Reshaping a nanobody against a bacterial amidase

The surface this nanobody covers is mostly loops, with some strand and a little helix, and it mixes exposed backbone with aromatic and charged side chains. It belongs to an N-acetylmuramoyl-L-alanine amidase from Ornithobacterium rhinotracheale. Every structure and every effect on binding described here is computed, not measured in an experiment.

Target sequence: MKKVLNVLGIALLLLGMSFSQYDKKIVVIDAGHGGNDHGVVVDSNAEKAISLAIAKKVQNLFKDSEVEIVLLRDEDKFVPLTDRVAKIQKLNPDYVISLHMDSAKDTNRNGSTIYTSKKGKKHEASQALAQKFKNTDYFKDAQLGNANFILLRQVDCPSVIVELGFLTNEADRANLSSENGQAAIAEAIASVIKS

Starting nanobody: QVQLVESGGGLVQTGGSLRLSCAASGRTFIIKAMGWFRQAPGKEREFVSSIKWAIDATFYANSVKGRFTISRDNAKNTVYLQMNSLKAEDTAVYYCAASRYRGGLEWSPSEVDYWGQGTQVTVSS

The predicted pose of the binder on its target:
């Protein structure tokens, strides 16, 4: 009786875990740069730090949900681009969102851009993902662009790069570096993931 | 200090192709983006194409989309502009440009920190 109940309980758990695992949506968030690769830096605001902070906020929004958010890095470390691609391919996620920030000599340049690759293996699905961003209030004015970044070209899943704003723009920088601004961006990304 | 040297210009017939090259030298580690502008007689210098270093983002003026391709050599600080299906309206002096900033999708001349001397492209007939 006790051994039979334990086997049945374990079997039901394994079946439940198996069904949840098969149905579980897996989204990779790639916090750009890291370690000795700082990215764009304006004053004390570094792209590597802001991208990681936003990535962690997105992950935390899904910690109790049916969606699994996997970060390619969860600390300030350098991860080579080929290693990022290999980890994505091993995970085989539903899609990848890579977080970056921009800079311009004209400090009035502002706003977001969403990149896909025409050379990407899932180009049409990646464009559909980019459009989901534009369907949100936060990213509705984002521009769409083409990038030949290795991550976009070589992964077998849909993928986008989101340039979250210009660190050289005072308003964008204030938003990107603030707790409330980072939280708002994370909520917008979360709404894409939920749609 | 960065110096930009263009090559590959010349005379070509409508429908033909040319490939421009631009080699950067000097303090090239400060360059975050390179691209091409052009200037026809009596016109202002206009944006043609750009490529950003960090993510190899490419952007093209609407007048050249589908016909021109920008690329770079990862081992060298060199960018290329492959120009196919050339039209008479492509006749201009083509200038290599570089910036210490990534820029957005499109540039204005004010985004450029360094200019090349230019190379003539003439599309005849």
């Amino acid at each position: 009786m006790k051994k039979v109940l334990n086997v049945l309980g374990i079997a039901l758990l394994l079946l439940g875990m198996s069904f949840s695992q098969y149905d579980k949506k897996i989204v990779v968030i790639d916090a750009g740069h890291g370690g000795n690769d700082h990215g764009v830096v304006v004053d004390s605001n570094a792209e590597k730090a802001i991208s990681l902070a936003i990535a962690k906020k997105v992950q935390n929004l899904f910690k109790d949900s049916e969606v699994e958010i996997v970060l390619l890095r969860d600390e300030d470390k350098f991860v080579p681009l080929t290693d990022r691609v290999a980890k994505i391919q091993k995970l085989n996620p539903d899609y990848v969102i890579s977080l970056h920030m921009d800079s311009a000599k004209d400090t009035n340049r502002n706003g977001s851009t969403i990149y896909t690759s025409k050379k990407g293996k899932k180009h049409e699905a990646s464009q559909a993902l980019a459009q989901k961003f534009k369907n949100t209030d936060y990213f509705k004015d984002a521009q769409l662009g083409n990038a030949n970044f290795i991550l976009l070209r070589q992964v077998d899943c849909p993928s986008v790069i989101v340039e979250l704003g210009f660190l050289t723009n005072e308003a964008d920088r204030a938003n990107l570096s603030s707790e409330n601004g980072q939280a708002a961006i994370a909520e917008a990304i979360a709404s894409v993931i939920k749609s | 200090q960065v110096q930009l040297v263009e090559s590959g210009g010349g005379l070509v017939q409508t429908g033909g192709s040319l490939r421009l090259s631009c080699a950067a030298s000097g303090r090239t580690f400060i360059i975050k983006a390179m691209g091409w502008f052009r200037q026809a007689p009596g016109k202002e210098r206009e944006f043609v194409s750009s490529i950003k270093w960090a993510i190899d983002a490419t952007f093209y003026a609407n007048s050249v989309k589908g016909r021109f391709t920008i690329s770079r050599d990862n081992a060298k600080n060199t960018v290329y502009l492959q120009m196919n299906s050339l039209k008479a309206e492509d006749t201009a002096v083509y200038y290599c440009a570089a910036s210490r900033y990534r820029g957005g999708l499109e540039w204005s001349p004010s985004e450029v920190d360094y200019w090349g001397q230019g190379t003539q492209v003439t599309v005849s007939s």

Numbering is sequential along each chain, with no antibody scheme applied. In the starting model, binder residues 55 to 58 in CDR2 run alongside target Asn146 to Phe149, while CDR3 lies against target Met101 to Asp106. Each design is made from the running best and compared with it.

The first design, I55L/G103R/G104T, comes out far behind the starting nanobody in the prediction. Binder Ile55 originally nestles among target His100, Tyr115, Phe149 and Ile161, and binder Gly103 pairs its backbone with target Ser103. The edits reshape a hydrophobic side chain and remove two flexible glycines, but the variant cannot be placed reliably, so there are no new contacts to explain the loss.

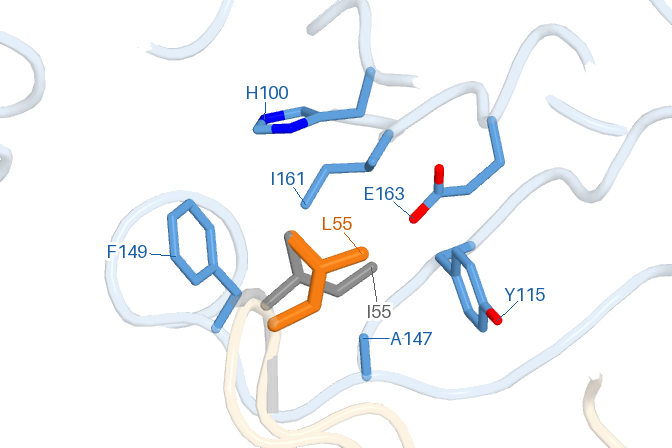
The I55L edit among target His100, Tyr115, Phe149 and Ile161, with the old side chain gray, the new one orange and target residues blue. Here and below, any dashes link polar atoms that lie close in one sampled model; the discussion ignores those that don't recur across predictions.

D56E/G103E is predicted to strengthen binding and becomes the running best. Binder Glu56 rests against target Asn148 and bonds to its backbone, just as the aspartate does. Binder Glu103 keeps the backbone pairing with target Ser103, and adds contact with target Ala104 and a hydrogen bond to the backbone of target Lys105. That makes position 103 the likelier contributor, though the edits are not separated here.

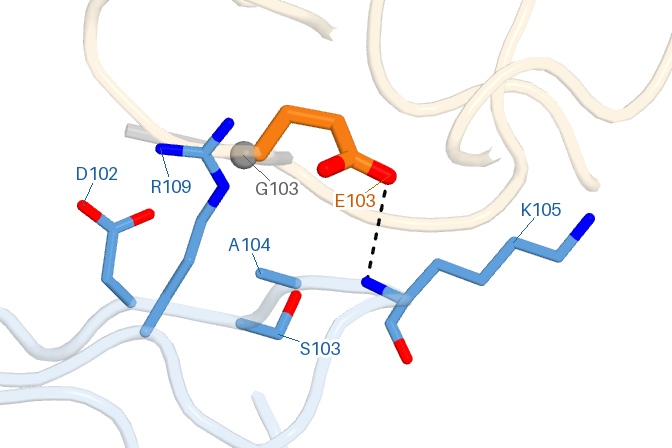
The G103E edit beside target Ser103, Ala104 and Lys105.

With A54Y, the modelled interface improves, and the tyrosine is carried forward. The binder's alanine only grazes target Phe149, whereas Tyr54 lies against target His33, Leu81, His100 and Phe149. As a lone edit it earns the credit, probably because a broad aromatic ring fills a pocket of rings and hydrocarbon that a methyl group leaves empty.

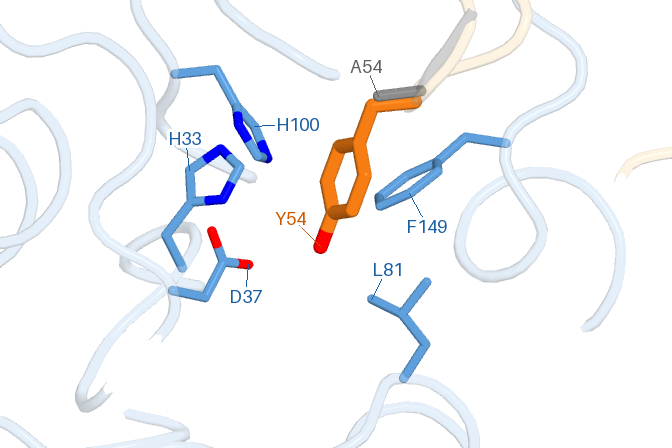
The A54Y edit with target His33, Leu81, His100 and Phe149.

Predicted affinity is much lower for I55F/A57N/D113Y. In the running best, binder Ile55 and Ala57 share the patch around target Tyr115 and Ala147, and binder Asp113 forms a salt bridge with target Lys105. Larger side chains may crowd that patch, and tyrosine cannot supply the charge, but without a dependable bound structure these remain guesses.

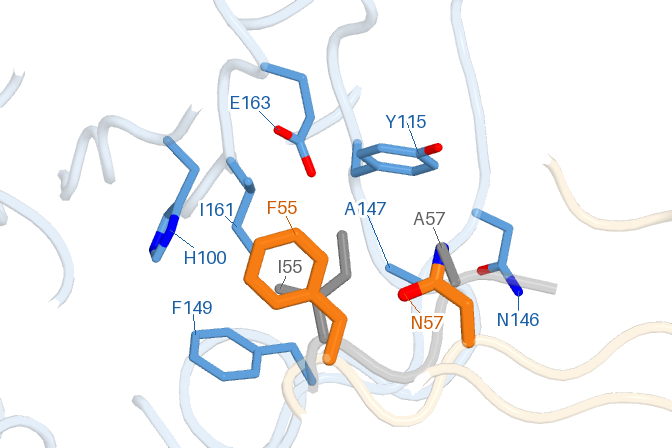
The I55F and A57N edits near target Tyr115, Ala147, Phe149 and Ile161.

Y54D/S110R is predicted to weaken binding. Binder Asp54 retains only a faint touch on target Phe149 and gives up the rest of the tyrosine's pocket. Binder position 110 bonds to target Lys105 through its backbone, which arginine does as well as serine. The emptied pocket is therefore the more plausible cause.

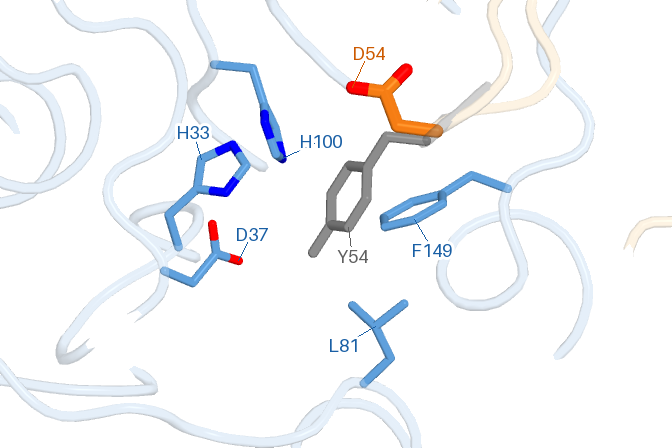
The Y54D edit with target His33, Asp37, Leu81 and Phe149.

Y101E/E103Q is predicted to be neutral, so the running best stays. Binder Glu101 loses the tyrosine's contact with target Thr168, but still covers target Ser103, Ala104 and Lys105 and gains a hydrogen bond to that serine. Binder Gln103 keeps the glutamate's hydrogen bonds while losing touch with target Ala104. Gains and losses appear to cancel.

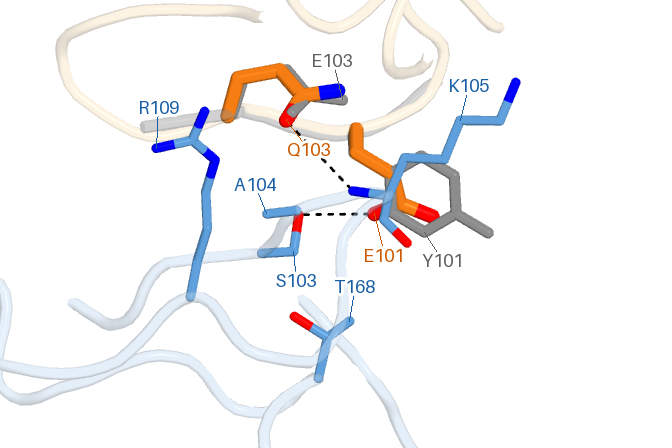
The Y101E and E103Q edits along target Ser103, Ala104, Lys105 and Thr168.

The modelled interface deteriorates sharply with R102I. Binder Arg102 forms a salt bridge with target Glu47, leans on target Val40, and hydrogen bonds to target His33, Ser103 and the backbone of Met101. Isoleucine keeps just a bond from its own backbone to target Ser103. A branched hydrocarbon has no polar group to offer, which likely makes it a poor partner for this site.

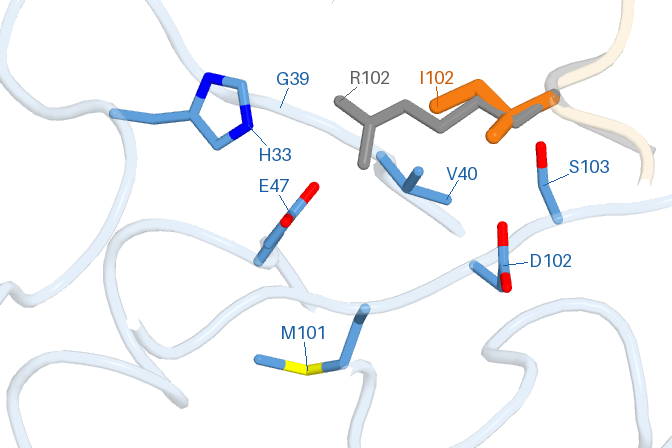
The R102I edit near target His33, Val40, Glu47 and Ser103.

Y54L/Y101Q/E103L falls far behind in the prediction. Binder Leu54 reaches only target Phe149, suggesting that hydrophobicity alone does not replace the ring. Binder Gln101 loses target Thr168 while bonding to target Ser103, and binder Leu103 cannot make the side-chain hydrogen bond to the backbone of target Lys105. Several losses may be adding up.

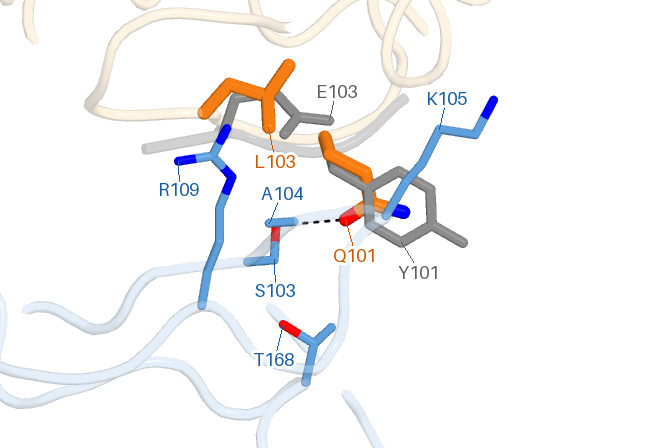
The Y101Q and E103L edits beside target Ser103, Ala104, Lys105 and Thr168.

K52R/Y54R is predicted to be strongly deleterious. Binder Arg52 reproduces the lysine's salt bridges to target Asp102 and Glu163 and its hydrogen bond to target Tyr115. Binder Arg54 bonds to target His33 and gains a salt bridge with target Asp37, but leaves target Leu81, His100 and Phe149. The new charge pair may not repay that lost packing, although a cost from the bulkier Arg52 cannot be excluded.

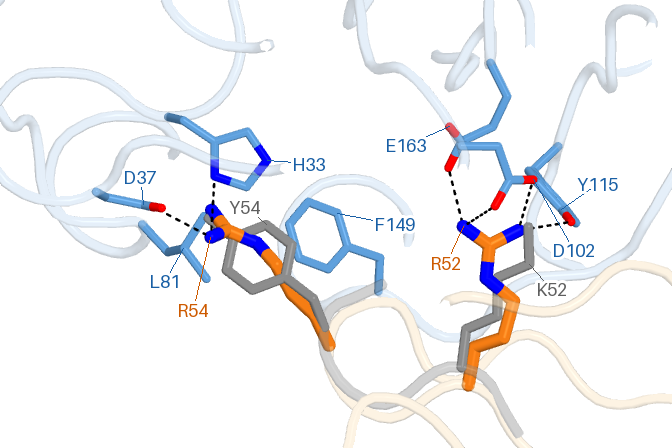
The K52R and Y54R edits with target His33, Asp37, Asp102 and Glu163.

For K52S/I55V/F59T, predicted affinity is far lower. All three binder side chains shrink: Lys52, which reaches target Asp102 and Glu163, and Ile55 and Phe59, which both lie against target Tyr115. No trustworthy complex emerges, so the loss of charge pairing and hydrophobic cover is an inference from the old contacts.

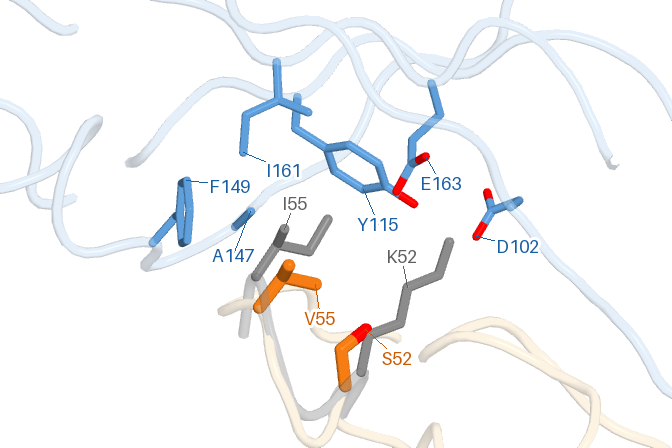
The I55V and K52S edits, overlaid on the earlier design's pose, near target Asp102, Tyr115, Phe149 and Glu163.

Y54S/W107Y/S110E is predicted to weaken binding greatly. Binder Ser54 only skims target Phe149, and binder Tyr107 loses the tryptophan's already faint touch on target Arg109. Binder Glu110 no longer holds target Lys105 by a backbone bond, and the binder's unedited Glu103 also lets go of target Ala104 and Lys105. Both loops seem to suffer.

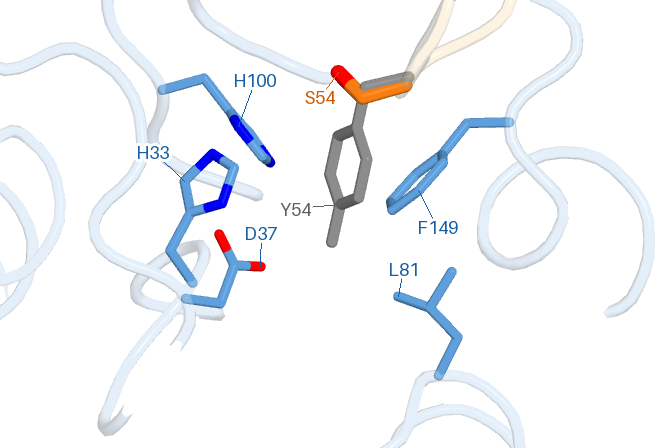
The Y54S edit with target His33, Leu81, His100 and Phe149.

With I55M/Y101Q/E103T, the modelled interface deteriorates badly. Binder Met55 trades target Ala147 for target His100 and Glu163, and binder Gln101 again misses target Thr168. Binder Thr103 gives up target Ala104 and Lys105 while its backbone bonds to target Arg109. Contacts are gained as well as lost, and they do not clearly explain so large a drop.

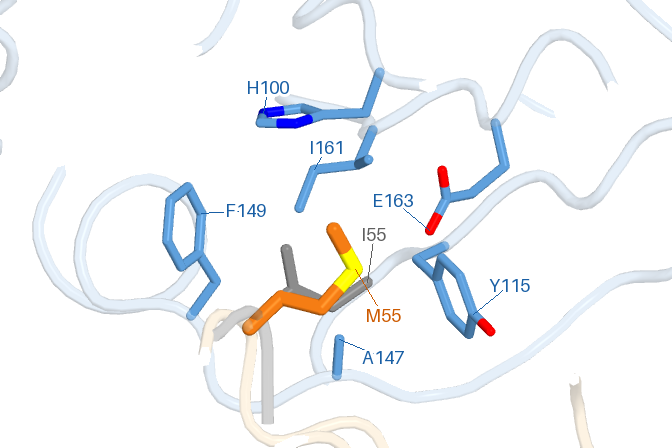
The I55M edit among target His100, Tyr115, Phe149, Ile161 and Glu163.

E56D/R102T comes out far behind in the prediction. Restoring the binder's original Asp56 leaves its contacts with target Asn148 unchanged. Binder Thr102, however, merely brushes target Ser103 and Ala104, and the arginine's whole network is gone, backbone pairing included. That unreplaced loss is the likely cause.

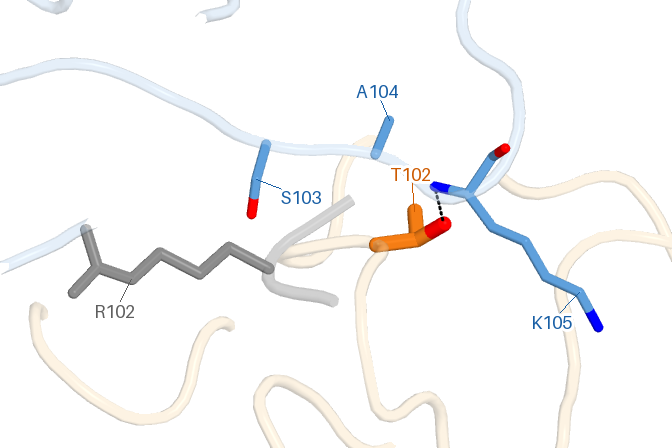
The R102T edit near target Ser103, Ala104 and Lys105, with the old binder overlaid on the new pose.

R102T/L105R/E106P comes out ahead in the prediction and becomes the running best. This time binder Thr102 keeps the backbone pairing with target Ser103, and its hydroxyl bonds to target Asp102 and Ser103. Binder Arg105 hydrogen bonds to target Gln143, which the leucine hardly reaches, despite sitting near the like charge of target Arg109. Binder Pro106 preserves a backbone bond to that arginine.

Nearby, binder Glu103 settles against target Arg109 and Phe166 and releases target Lys105, while binder Lys52 loses its bond to target Tyr115. Proline restricts a backbone, so the neighbouring edits may hold CDR3 in a shape that lets threonine engage. The gain belongs to the trio, and it shows how differently one substitution can behave in different company.

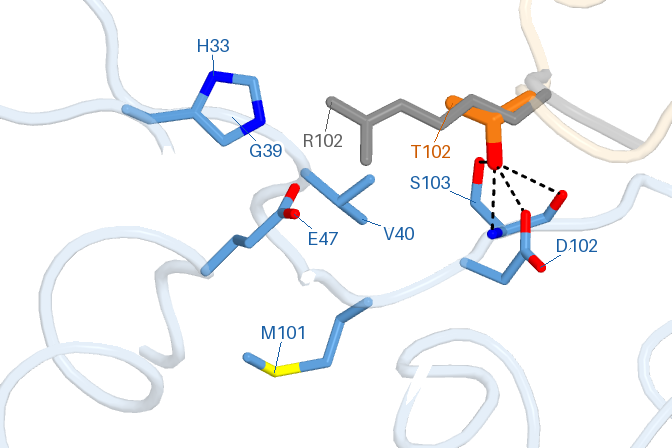
The R102T edit with target Val40, Glu47, Asp102 and Ser103.

Y101G is predicted to be highly deleterious. Binder Tyr101 covers target Ser103, Ala104, Lys105 and Thr168, while glycine scarcely meets the serine. Further along the loop, binder Arg105 loses target Gln143 and binder Pro106 loses target Arg109. A side chain here probably steadies CDR3 as well as covering the target.

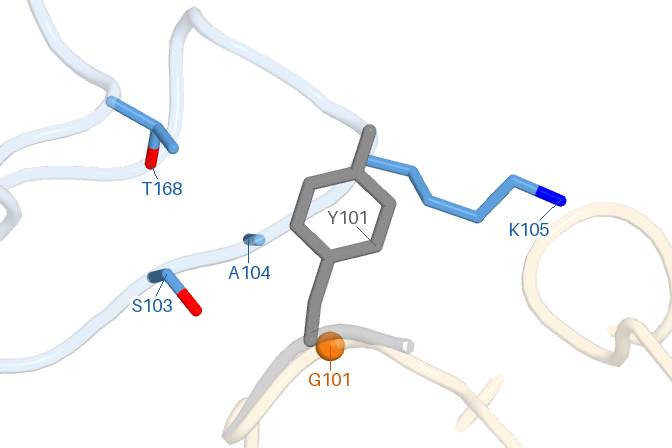
The Y101G edit beside target Ser103, Ala104, Lys105 and Thr168.

Predicted affinity is much lower with Y54S/E56G/E103Y. The edits remove the binder's pocket-filling Tyr54, its side chain against target Asn148, and the salt bridge that its Glu103 now makes with target Arg109. Any of these could matter, but the modelled placement is too uncertain to say which.

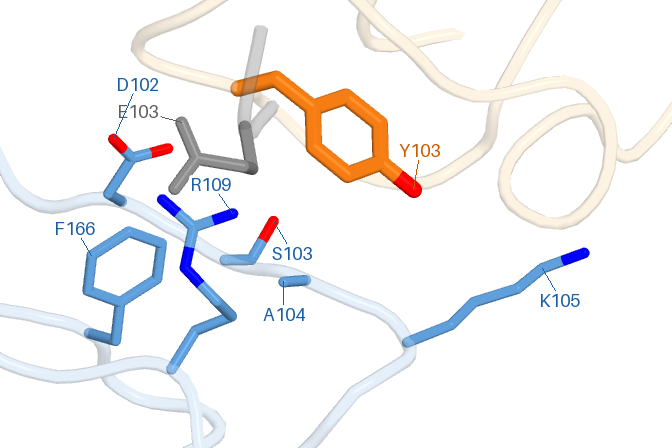
The E103Y edit near target Ala104, Arg109 and Phe166.

Y54E/Y101W/T102D is predicted to weaken binding severely. Binder Trp101 covers the same residues as the tyrosine. Binder Glu54 bonds to target His33 but lands near target Asp37, and the binder's new Asp102 sits close to the target's Asp102 and Glu163. Binder Glu103 also loses its backbone pairing with target Ser103. Repulsion between acids, along with lost pocket contacts, is a reasonable explanation.

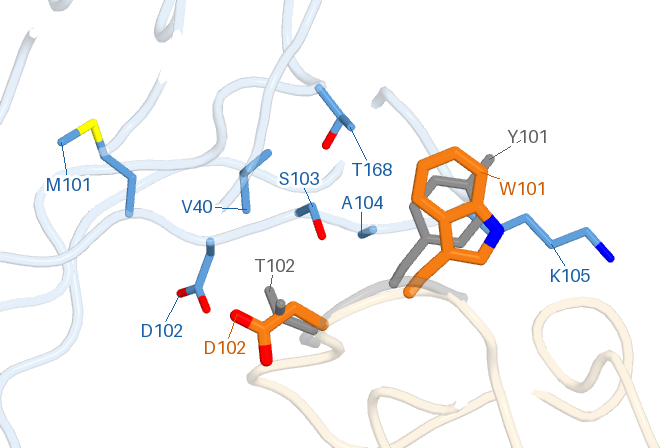
The T102D and Y101W edits with target Asp102, Ser103, Lys105 and Thr168.

With A57F/S110E, the modelled interface deteriorates steeply. Binder Phe57 leaves target Tyr115 and reaches target Phe149 and Ile161, apparently displacing its neighbours: binder Tyr54 loses target Leu81 and Phe149, and binder Ile55 loses target Tyr115. Binder Glu110 again lacks the backbone bond to target Lys105, so crowding in CDR2 may be only part of the cause.

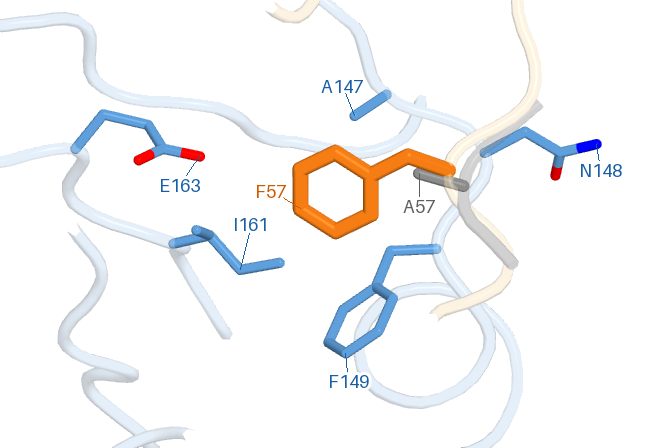
The A57F edit near target Ala147, Phe149 and Ile161, with the old binder overlaid on the new pose.

The best design overall carries A54Y/D56E/R102T/G103E/L105R/E106P. It comes out far ahead of the starting nanobody in the prediction, and its interface is modelled with confidence.

Final nanobody: QVQLVESGGGLVQTGGSLRLSCAASGRTFIIKAMGWFRQAPGKEREFVSSIKWYIEATFYANSVKGRFTISRDNAKNTVYLQMNSLKAEDTAVYYCAASRYTEGRPWSPSEVDYWGQGTQVTVSS

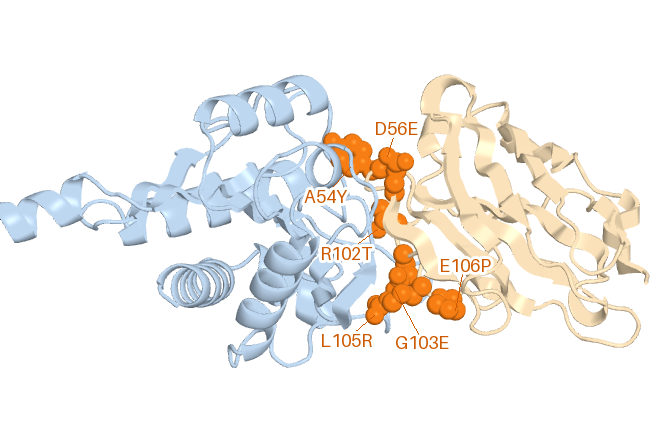
The whole final complex, with the target pale blue, the binder pale orange and side chains that differ from the start as orange spheres.

In CDR2, the predictions favor tyrosine at binder position 54, filling the pocket of target His33, Leu81, His100 and Phe149. This is the only gain traced to a single edit. They also favor keeping binder Ile55, a small Ala57 and Phe59 around target Tyr115, and binder Lys52 opposite target Asp102 and Glu163, although these positions are changed only in combinations. The backbone of binder residues 55, 56 and 58 pairs with the target's own.

In CDR3, the predictions favor backbone pairing with target Ser103, supported by a substantial side chain at binder position 101, which need not be aromatic. Binder position 102 suits a hydrogen bond donor: arginine, or threonine when accompanied by Arg105 and Pro106. In that setting, binder Glu103 and Glu111 pair with target Arg109, while binder Ser110 and Asp113 hold target Lys105. The changes to avoid, as modelled, are glycine at binder position 101, isoleucine at 102, and combinations that take the ring from 54, add bulk at 55 or 57, or put acids beside target Asp37 and Glu163.